# Working through changes to a minibinder for a thiol:disulfide interchange protein

The starting design is an 81-residue minibinder, and its target is a thiol:disulfide interchange protein from Segatella copri, possibly just one domain of it.

Target sequence: MMGWLKNDWSSSAQYPMLQMQAEMAKHTAIGNHYIDGTVVTPEGKQVKLSSLIKKGEYTMLEFWASWCRPCRQEIPHLKKVHEKYKDFNIISISVDERDADWKKAMAKEEMTWTQVRNPEGFGGMVMGEYGINGIPACLILDKDGNFYKTNMRGAYLDAFLYDYYKK

Starting binder: DDDDDSSYMYYVLRFKDKDGKTKYLIAEVNMKTGKAKVWLMNNAKPAEERELILELTLTDNVTPEYIMFILRAIAMAIIAQ

Modelled complex:
């Protein structure tokens, strides 16, 4: 495995760190199909991520936690996006390890779109398949379920949605 | 300005200490200024159960990759104790 790494890192990075980082980045490269995984609904049901993704619609996978202040600050904007773009499939994936903290925050913010939690927090699917080690984070899937954009938040998200939905 | 919540990111590293106990390093990073705080904790609840172990300012290339490098180095130092 040691000979498999290539990357274009800045001069401030160390070689062993670059070897590890390059392997993780390949899972969510633009154009790759999303990776299925099991998440938990607010009702306590285990479901596959594939059951929540709709072919023919753009999907946003939004990674957040109840304790993440900048994540909470983005929620009002996501509520407006959800109200305006009915065909844009937002799936919020909480990395809260405590179910009660997740549900309390979800209720307080009135998050009415698809809500699920990764029961392993940052572990399992989130880090292992999606390489998400920092929040807030989001990934956009195209209409075929392939990774299309990253880090589409705020005005960049608004511009992306206007361009594709013409409103 | 420097305390604008929208400029902050949280980065998390999960690791096992030398006793096999699961620990977390959480970095709160102001992506505009490079000011960062790092906590060590037994779970991913940053507000109530964290021990501040490091404050620093990243002056060049504030990137997710560099932040995770710092967290991995801290974890290795903790394991070595």
């Amino acid at each position: 495995m040691m000979g498999w790494l290539k990357n274009d890192w800045s001069s401030s990075a160390q070689y062993p760190m670059l070897q590890m980082q390059a392997e993780m980045a390949k899972h969510t490269a633009i154009g790759n199909h999303y990776i299925d995984g099991t998440v938990v609904t607010p009702e306590g049901k285990q479901v596959k991520l594939s059951s929540l993704i709709k072919k023919g619609e753009y999907t946003m996978l939004e990674f957040w936690a109840s304790w993440c202040r900048p994540c909470r600050q983005e929620i009002p904007h996501l509520k407006k996006v959800h109200e305006k773009y009915k065909d844009f499939n937002i799936i919020s994936i909480s990395v809260d390890e405590r179910d009660a903290d997740w549900k309390k925050a979800m209720a307080k913010e009135e998050m009415t779109w698809t809500q699920v939690r990764n029961p392993e927090g940052f572990g399992g699917m989130v880090m292992g398949e999606y390489g998400i080690n920092g929040i807030p984070a989001c990934l956009i899937l195209d209409k075929d379920g392939n990774f299309y954009k990253t880090n589409m938040r705020g005005a960049y998200l608004d511009a992306f949605l206007y361009d594709y939905y013409k409103k | 300005d420097d305390d604008d919540d929208s400029s902050y990111m949280y980065y998390v590293l999960r690791f096992k200490d030398k006793d096999g106990k699961t620990k977390y390093l959480i970095a709160e990073v102001n992506m505009k200024t490079g000011k960062a705080k790092v906590w060590l904790m037994n779970n991913a609840k940053p507000a109530e159960e964290r021990e501040l172990i490091l404050e620093l300012t990243l002056t060049d290339n504030v990137t997710p990759e560099y932040i995770m490098f710092i967290l991995r180095a801290i974890a290795m130092a903790i394991i070595a104790q």

The binder lays its first strand along a target loop, with Tyr10 and Val12 forming backbone hydrogen bonds to target Ile135 and Asn133. Binder Met9 rests on target Ile135 and Pro136, while Tyr10 covers target Trp67, Cys68 and Pro70. Nearby, binder Asp5 and Glu28 form salt bridges with target Arg69.

Every structure and binding effect described here is computed rather than measured. Each variant changes the binder and is compared with the reference, the best design so far.

## 1. Y8V

Problem: What is the expected binding outcome of Y8V?

Solution: Probably unchanged binding, so the reference stays. In the first strand, valine rests on target Pro70 just as tyrosine does, though the binder shifts. A small hydrophobic side chain seems sufficient here.

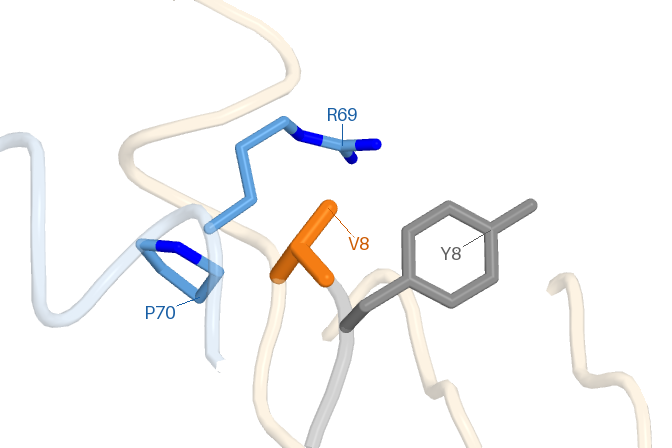
Y8V beside target Arg69 and Pro70, with the old side chain gray, the new one orange and target residues blue. Dashes in these pictures mark polar contacts in a single prediction; the text follows the consensus of the predictions, so the two can differ.

## 2. M41R

Problem: Does M41R improve recognition of the target?

Solution: Yes, predicted recognition improves, and this variant becomes the reference. Neither side chain at this third-strand position makes steady target contact. The binder shifts, and its Lys45 leaves the like-charged target Arg98 for Trp67 and a salt bridge with Asp101. Variant 1 gains that bridge without benefit, so the cause is uncertain.

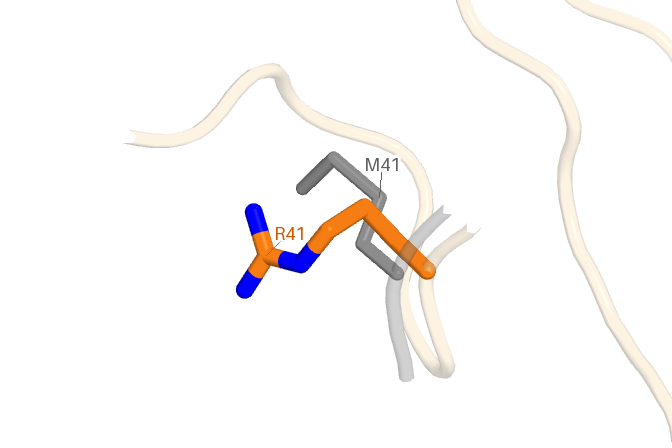
M41R, with no target residue close enough to draw.

## 3. F69H

Problem: Could F69H boost affinity for the target?

Solution: No, predicted binding stays level, and the change is dropped. Phe69, in the binder's helix, lies against target Trp9, which the more polar histidine only grazes. Binder Ala73 now meets Trp9, perhaps compensating.

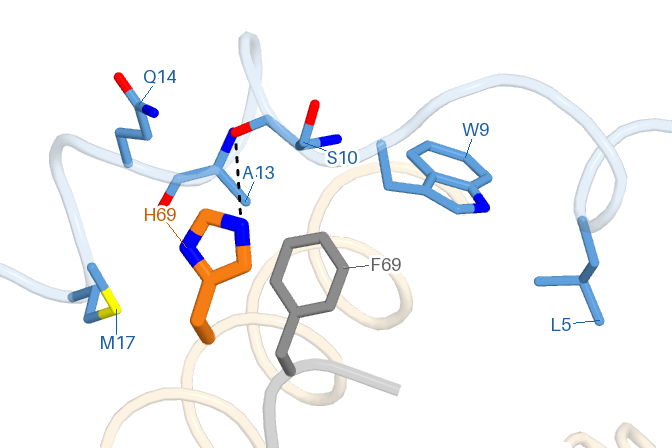
F69H amid target residues including Trp9, Gln14 and Met17.

## 4. K45Q

Problem: Could K45Q weaken the interaction?

Solution: Unlikely; it is predicted to stay similar, and lysine is retained. Neutral glutamine in this loop keeps the contact with target Trp67 but loses the salt bridge to Asp101, suggesting that the bridge contributes little.

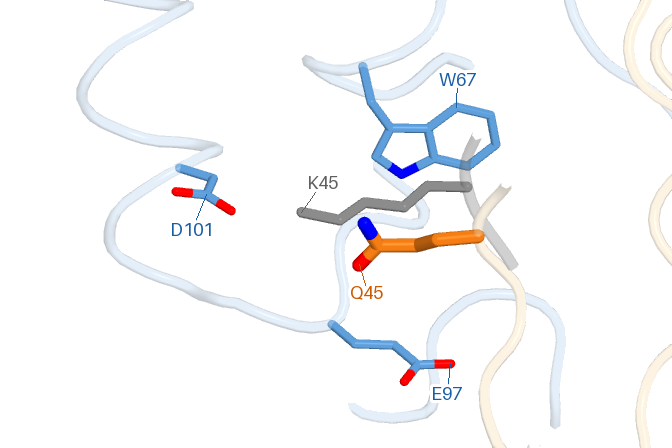
K45Q with target Trp67, Glu97 and Asp101.

## 5. F69Q

Problem: Would F69Q disrupt binding?

Solution: No, modelled binding looks undisturbed, and the reference stands. Glutamine gives up target Trp9 and merely brushes Gln14. With two polar replacements tolerated, the phenylalanine ring appears dispensable at this stage.

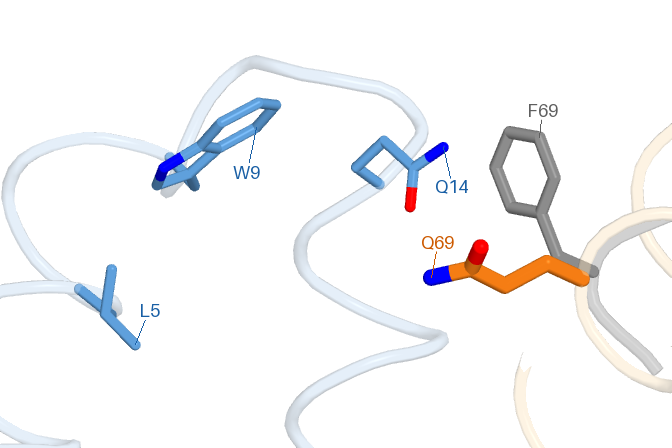
F69Q with target Leu5, Trp9 and Gln14.

## 6. M9W+M68L

Problem: Can you tell whether M9W+M68L damages the interface?

Solution: Yes, predicted binding suffers badly, and both changes are discarded. In the reference, strand residue Met9 lies on target Ile135 and Pro136, and helix residue Met68 on target Asn133. The variant has no reliable bound arrangement. Bulky tryptophan may not fit, but this pair cannot separate the two effects.

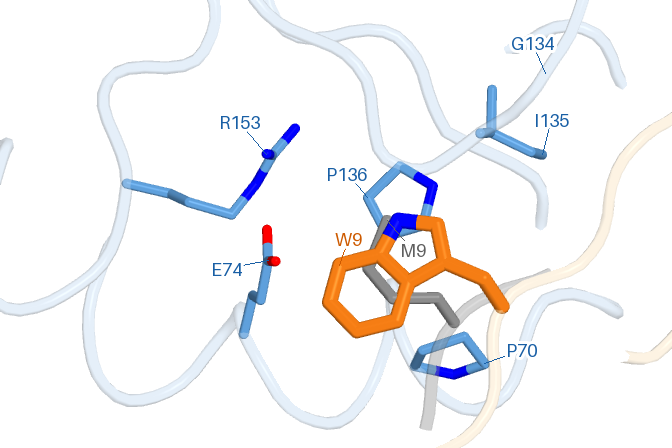
M9W near target Gly134, Ile135, Pro136 and Arg153.

## 7. Y11H

Problem: What is the expected binding outcome of Y11H?

Solution: Probably diminished binding, so tyrosine stays. Its ring rests on target Gly134, whereas histidine only skims Asn133 and Gly134. As the binder shifts, its Lys45 and Pro46 leave target Trp67, while new contacts form with Trp67 and Glu97. Glycine leaves backbone exposed, which the larger ring may cover better.

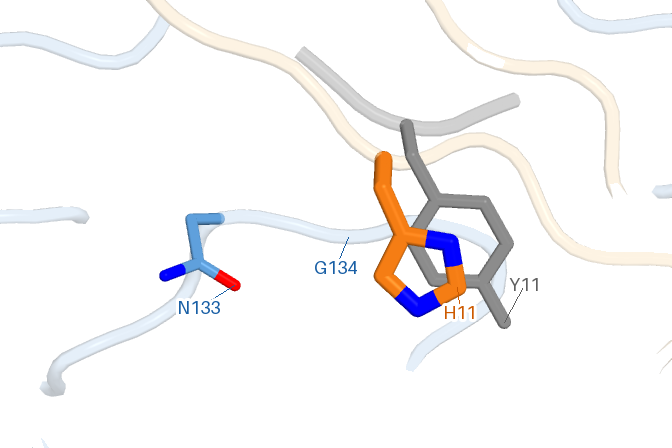
Y11H beside target Asn133 and Gly134.

## 8. M9L

Problem: Does M9L improve recognition of the target?

Solution: No, predicted recognition worsens sharply, and methionine stays. The contact with target Ile135 and Pro136 gives way to a complex that cannot be modelled reliably. Leucine is hydrophobic too, so the site may need methionine's flexible, unbranched shape, which would also fit variant 6.

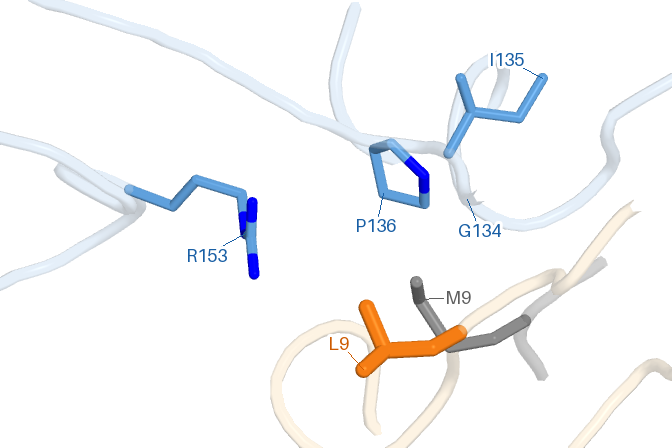
M9L near target Gly134, Ile135, Pro136 and Arg153.

## 9. M76E

Problem: Could M76E boost affinity for the target?

Solution: Yes, a boost is predicted, giving a new reference. Met76 in the helix hardly reaches target Ala13, and glutamate has no lasting partner. A charge may suit an exposed position, but the contacts do not explain the gain.

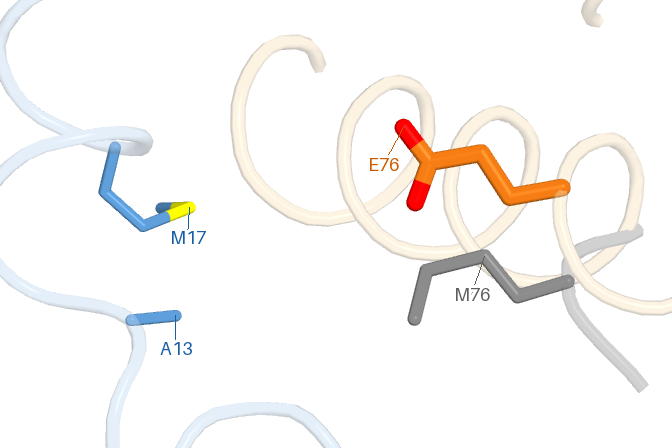
M76E near target Ala13 and Met17.

## 10. Y10Q

Problem: Could Y10Q weaken the interaction?

Solution: Yes, severe weakening is predicted, and the change is rejected. Tyr10 covers target Trp67, Cys68 and Pro70 while its backbone bonds to Ile135. With glutamine, no dependable placement emerges. This largely nonpolar patch probably needs a broad ring.

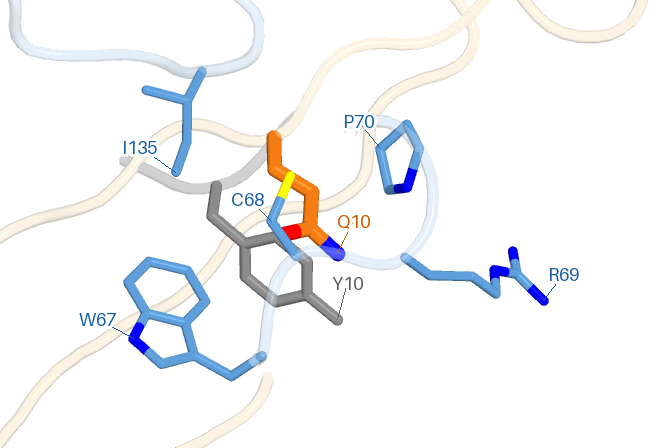
Y10Q with target Trp67, Cys68, Pro70 and Ile135.

## 11. Y8S+Y66L

Problem: Would Y8S+Y66L disrupt binding?

Solution: Yes, modelled binding declines, and neither change is kept. Serine only grazes target Pro70 and Pro136, while leucine in the helix preserves tyrosine's contact with target Met17. Since valine is tolerated at position 8, lost hydrophobic cover is plausible, though either change could be responsible.

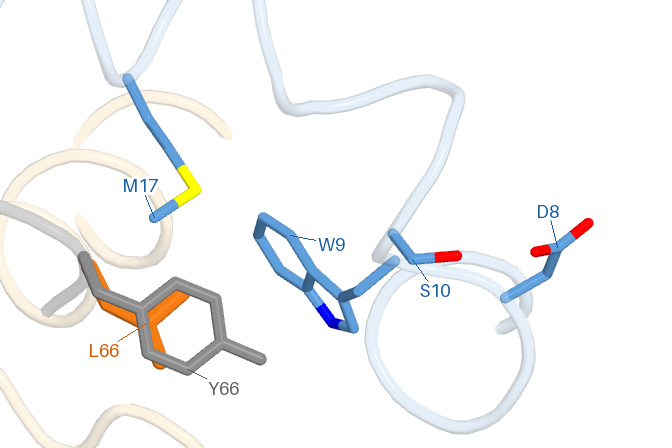
Y66L with target Asp8, Trp9, Ser10 and Met17.

## 12. N43V

Problem: Can you tell whether N43V damages the interface?

Solution: No, it is predicted to benefit binding, and it joins the reference. Asparagine in this loop scarcely meets target Glu97; valine sits against it, perhaps along its nonpolar stem. Binder Tyr24 also gains a hydrogen bond to Glu97 and Met9 reaches target Gly134, while binder Lys45 and Pro46 leave target Trp67.

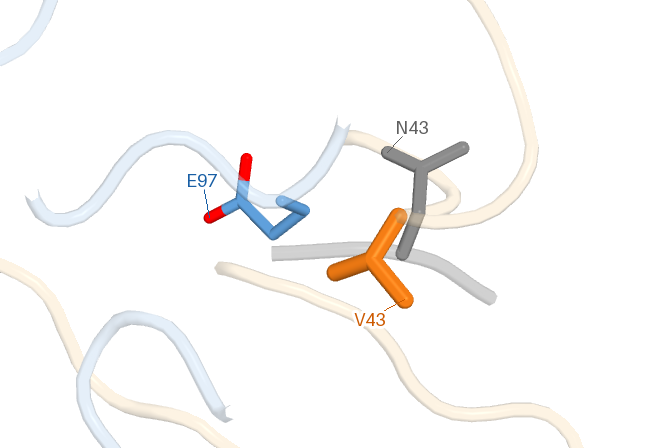
N43V beside target Glu97.

## 13. Y10S+E76T

Problem: What is the expected binding outcome of Y10S+E76T?

Solution: Probably much diminished binding, so the reference holds. Serine keeps the backbone bond to target Ile135 but loses Trp67, Cys68 and Pro70. Position 76 has no steady contact either way. Its role is not isolated, but variant 10 points toward the missing ring.

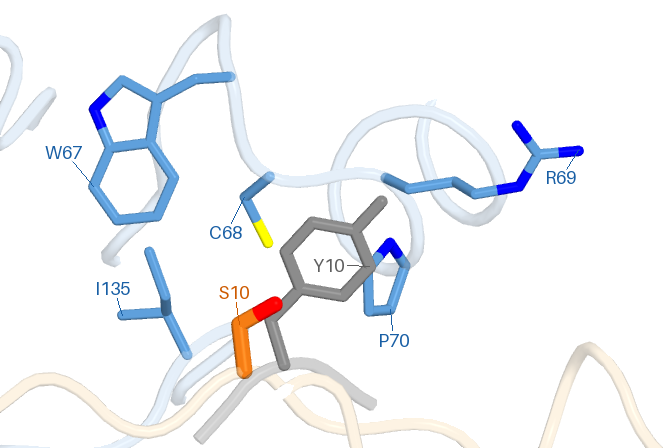
Y10S with target Trp67, Cys68, Pro70 and Ile135.

## 14. D5P+A73K

Problem: Does D5P+A73K improve recognition of the target?

Solution: Yes, predicted recognition improves, and both changes enter the reference. Proline in the opening loop still touches target Gln73 but forfeits aspartate's hydrogen bond to it and salt bridge to Arg69. In the helix, lysine's long chain reaches target Trp9, which alanine does not steadily touch. Binder Leu56 also meets Trp9, and Thr59 hydrogen-bonds to target Ser10. Neither change can be credited alone.

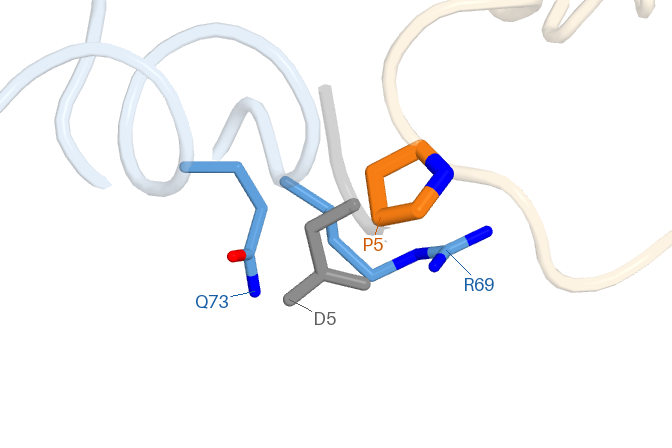
D5P near target Arg69 and Gln73.

## 15. R72Y

Problem: Could R72Y boost affinity for the target?

Solution: No, predicted binding stays level, and arginine remains. This helix residue goes from brushing target Met20 to resting on Met17. Binder Glu65 gains target Trp9, but Leu56 and Thr59 lose target Trp9 and Ser10, so the effects may cancel.

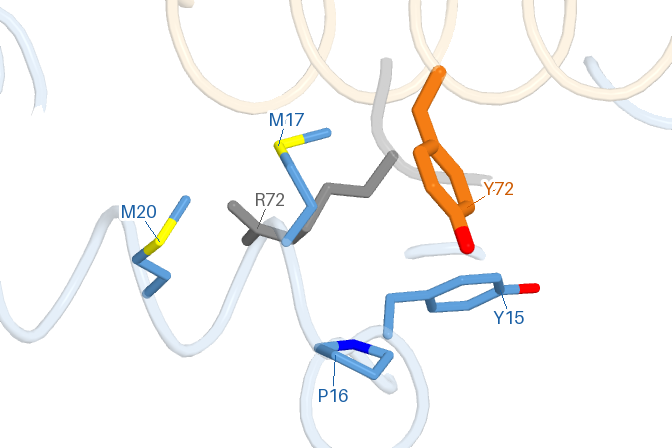
R72Y with target Tyr15, Pro16, Met17 and Met20.

## 16. R50A

Problem: Could R50A weaken the interaction?

Solution: Yes, weakening is predicted, and the change is dropped. Neither residue at this loop position steadily touches the target, so the effect seems indirect. Binder Tyr8, Arg14 and Tyr24 lose target Pro70, Glu97 and Trp67 respectively, although binder Lys45 and Pro46 return to Trp67.

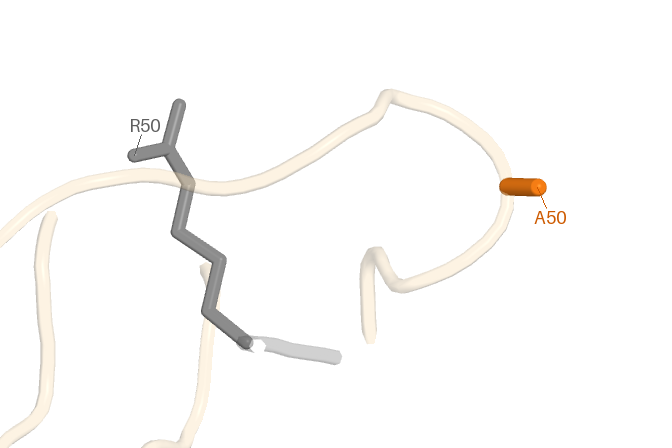
R50A, with the old binder laid onto the new pose and no target residue close enough to draw.

## 17. A44P

Problem: Would A44P disrupt binding?

Solution: Yes, modelled binding is heavily disrupted, and alanine stays. Its backbone hydrogen bond to target Arg98 disappears as proline settles against Glu97. Binder Arg14 loses its salt bridge to Glu97, and Tyr24 no longer rests on Glu97 or Trp67. Proline's rigid ring may distort the loop.

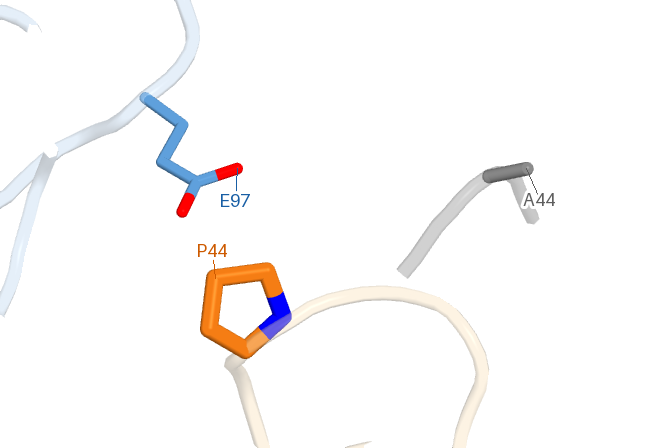
A44P near target Glu97, with the old binder laid onto the new pose.

## 18. N61D+R72Y

Problem: Can you tell whether N61D+R72Y damages the interface?

Solution: No, predicted binding holds, and the reference is unchanged. Aspartate loses loop residue Asn61's hydrogen bond to target Ser12. Tyr72 again meets target Met17, and binder Leu56 and Thr59 again lose their partners. The resemblance to variant 15 suggests that the Ser12 bond matters little in this setting.

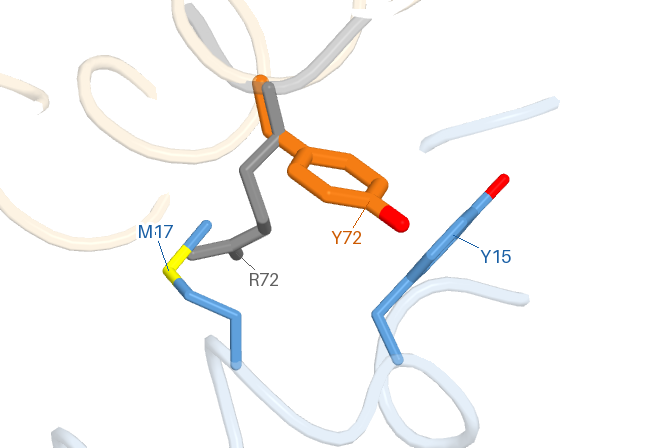
R72Y near target Tyr15 and Met17, with the old binder laid onto the new pose.

## What this target wants

The best design is variant 14, carrying D5P+M41R+N43V+A73K+M76E. It is predicted to bind far better than the start, with a confidently modelled interface.

Final binder: DDDDPSSYMYYVLRFKDKDGKTKYLIAEVNMKTGKAKVWLRNVAKPAEERELILELTLTDNVTPEYIMFILRKIAEAIIAQ

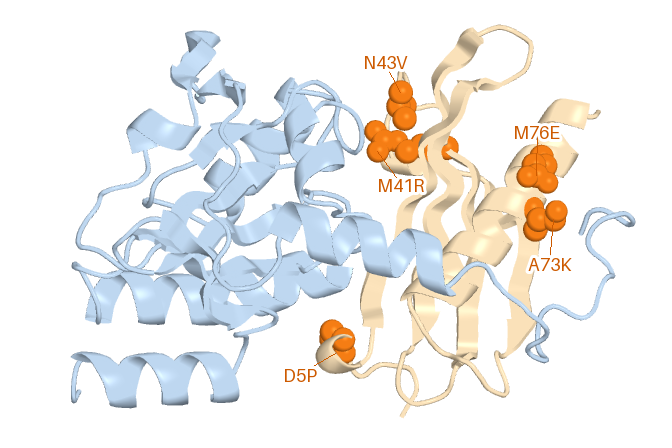
The final complex, with the target pale blue, the binder pale orange and side chains that differ from the start as orange spheres.

The predictions favor a first strand paired with the backbone of target Asn133 and Ile135. It carries flexible Met9 against target Ile135 and Pro136, aromatic Tyr10 over Trp67, Cys68 and Pro70, and Tyr11 on Gly134. Binder position 8 accepts tyrosine or valine.

Around target Glu97 and Arg98, they favor small, hydrophobic Val43 and retention of Ala44, alongside binder Arg14 and Tyr24. Pro5 and Lys73 are favored as a pair. Binder Arg41, Arg50 and Glu76 are also preferred, for reasons direct contacts leave unclear, while positions 45, 69 and 72 tolerate the replacements tried.

The predictions argue against branched or bulky replacements for binder Met9, smaller polar ones for Tyr10 or Tyr11, alanine at 50 and proline at 44.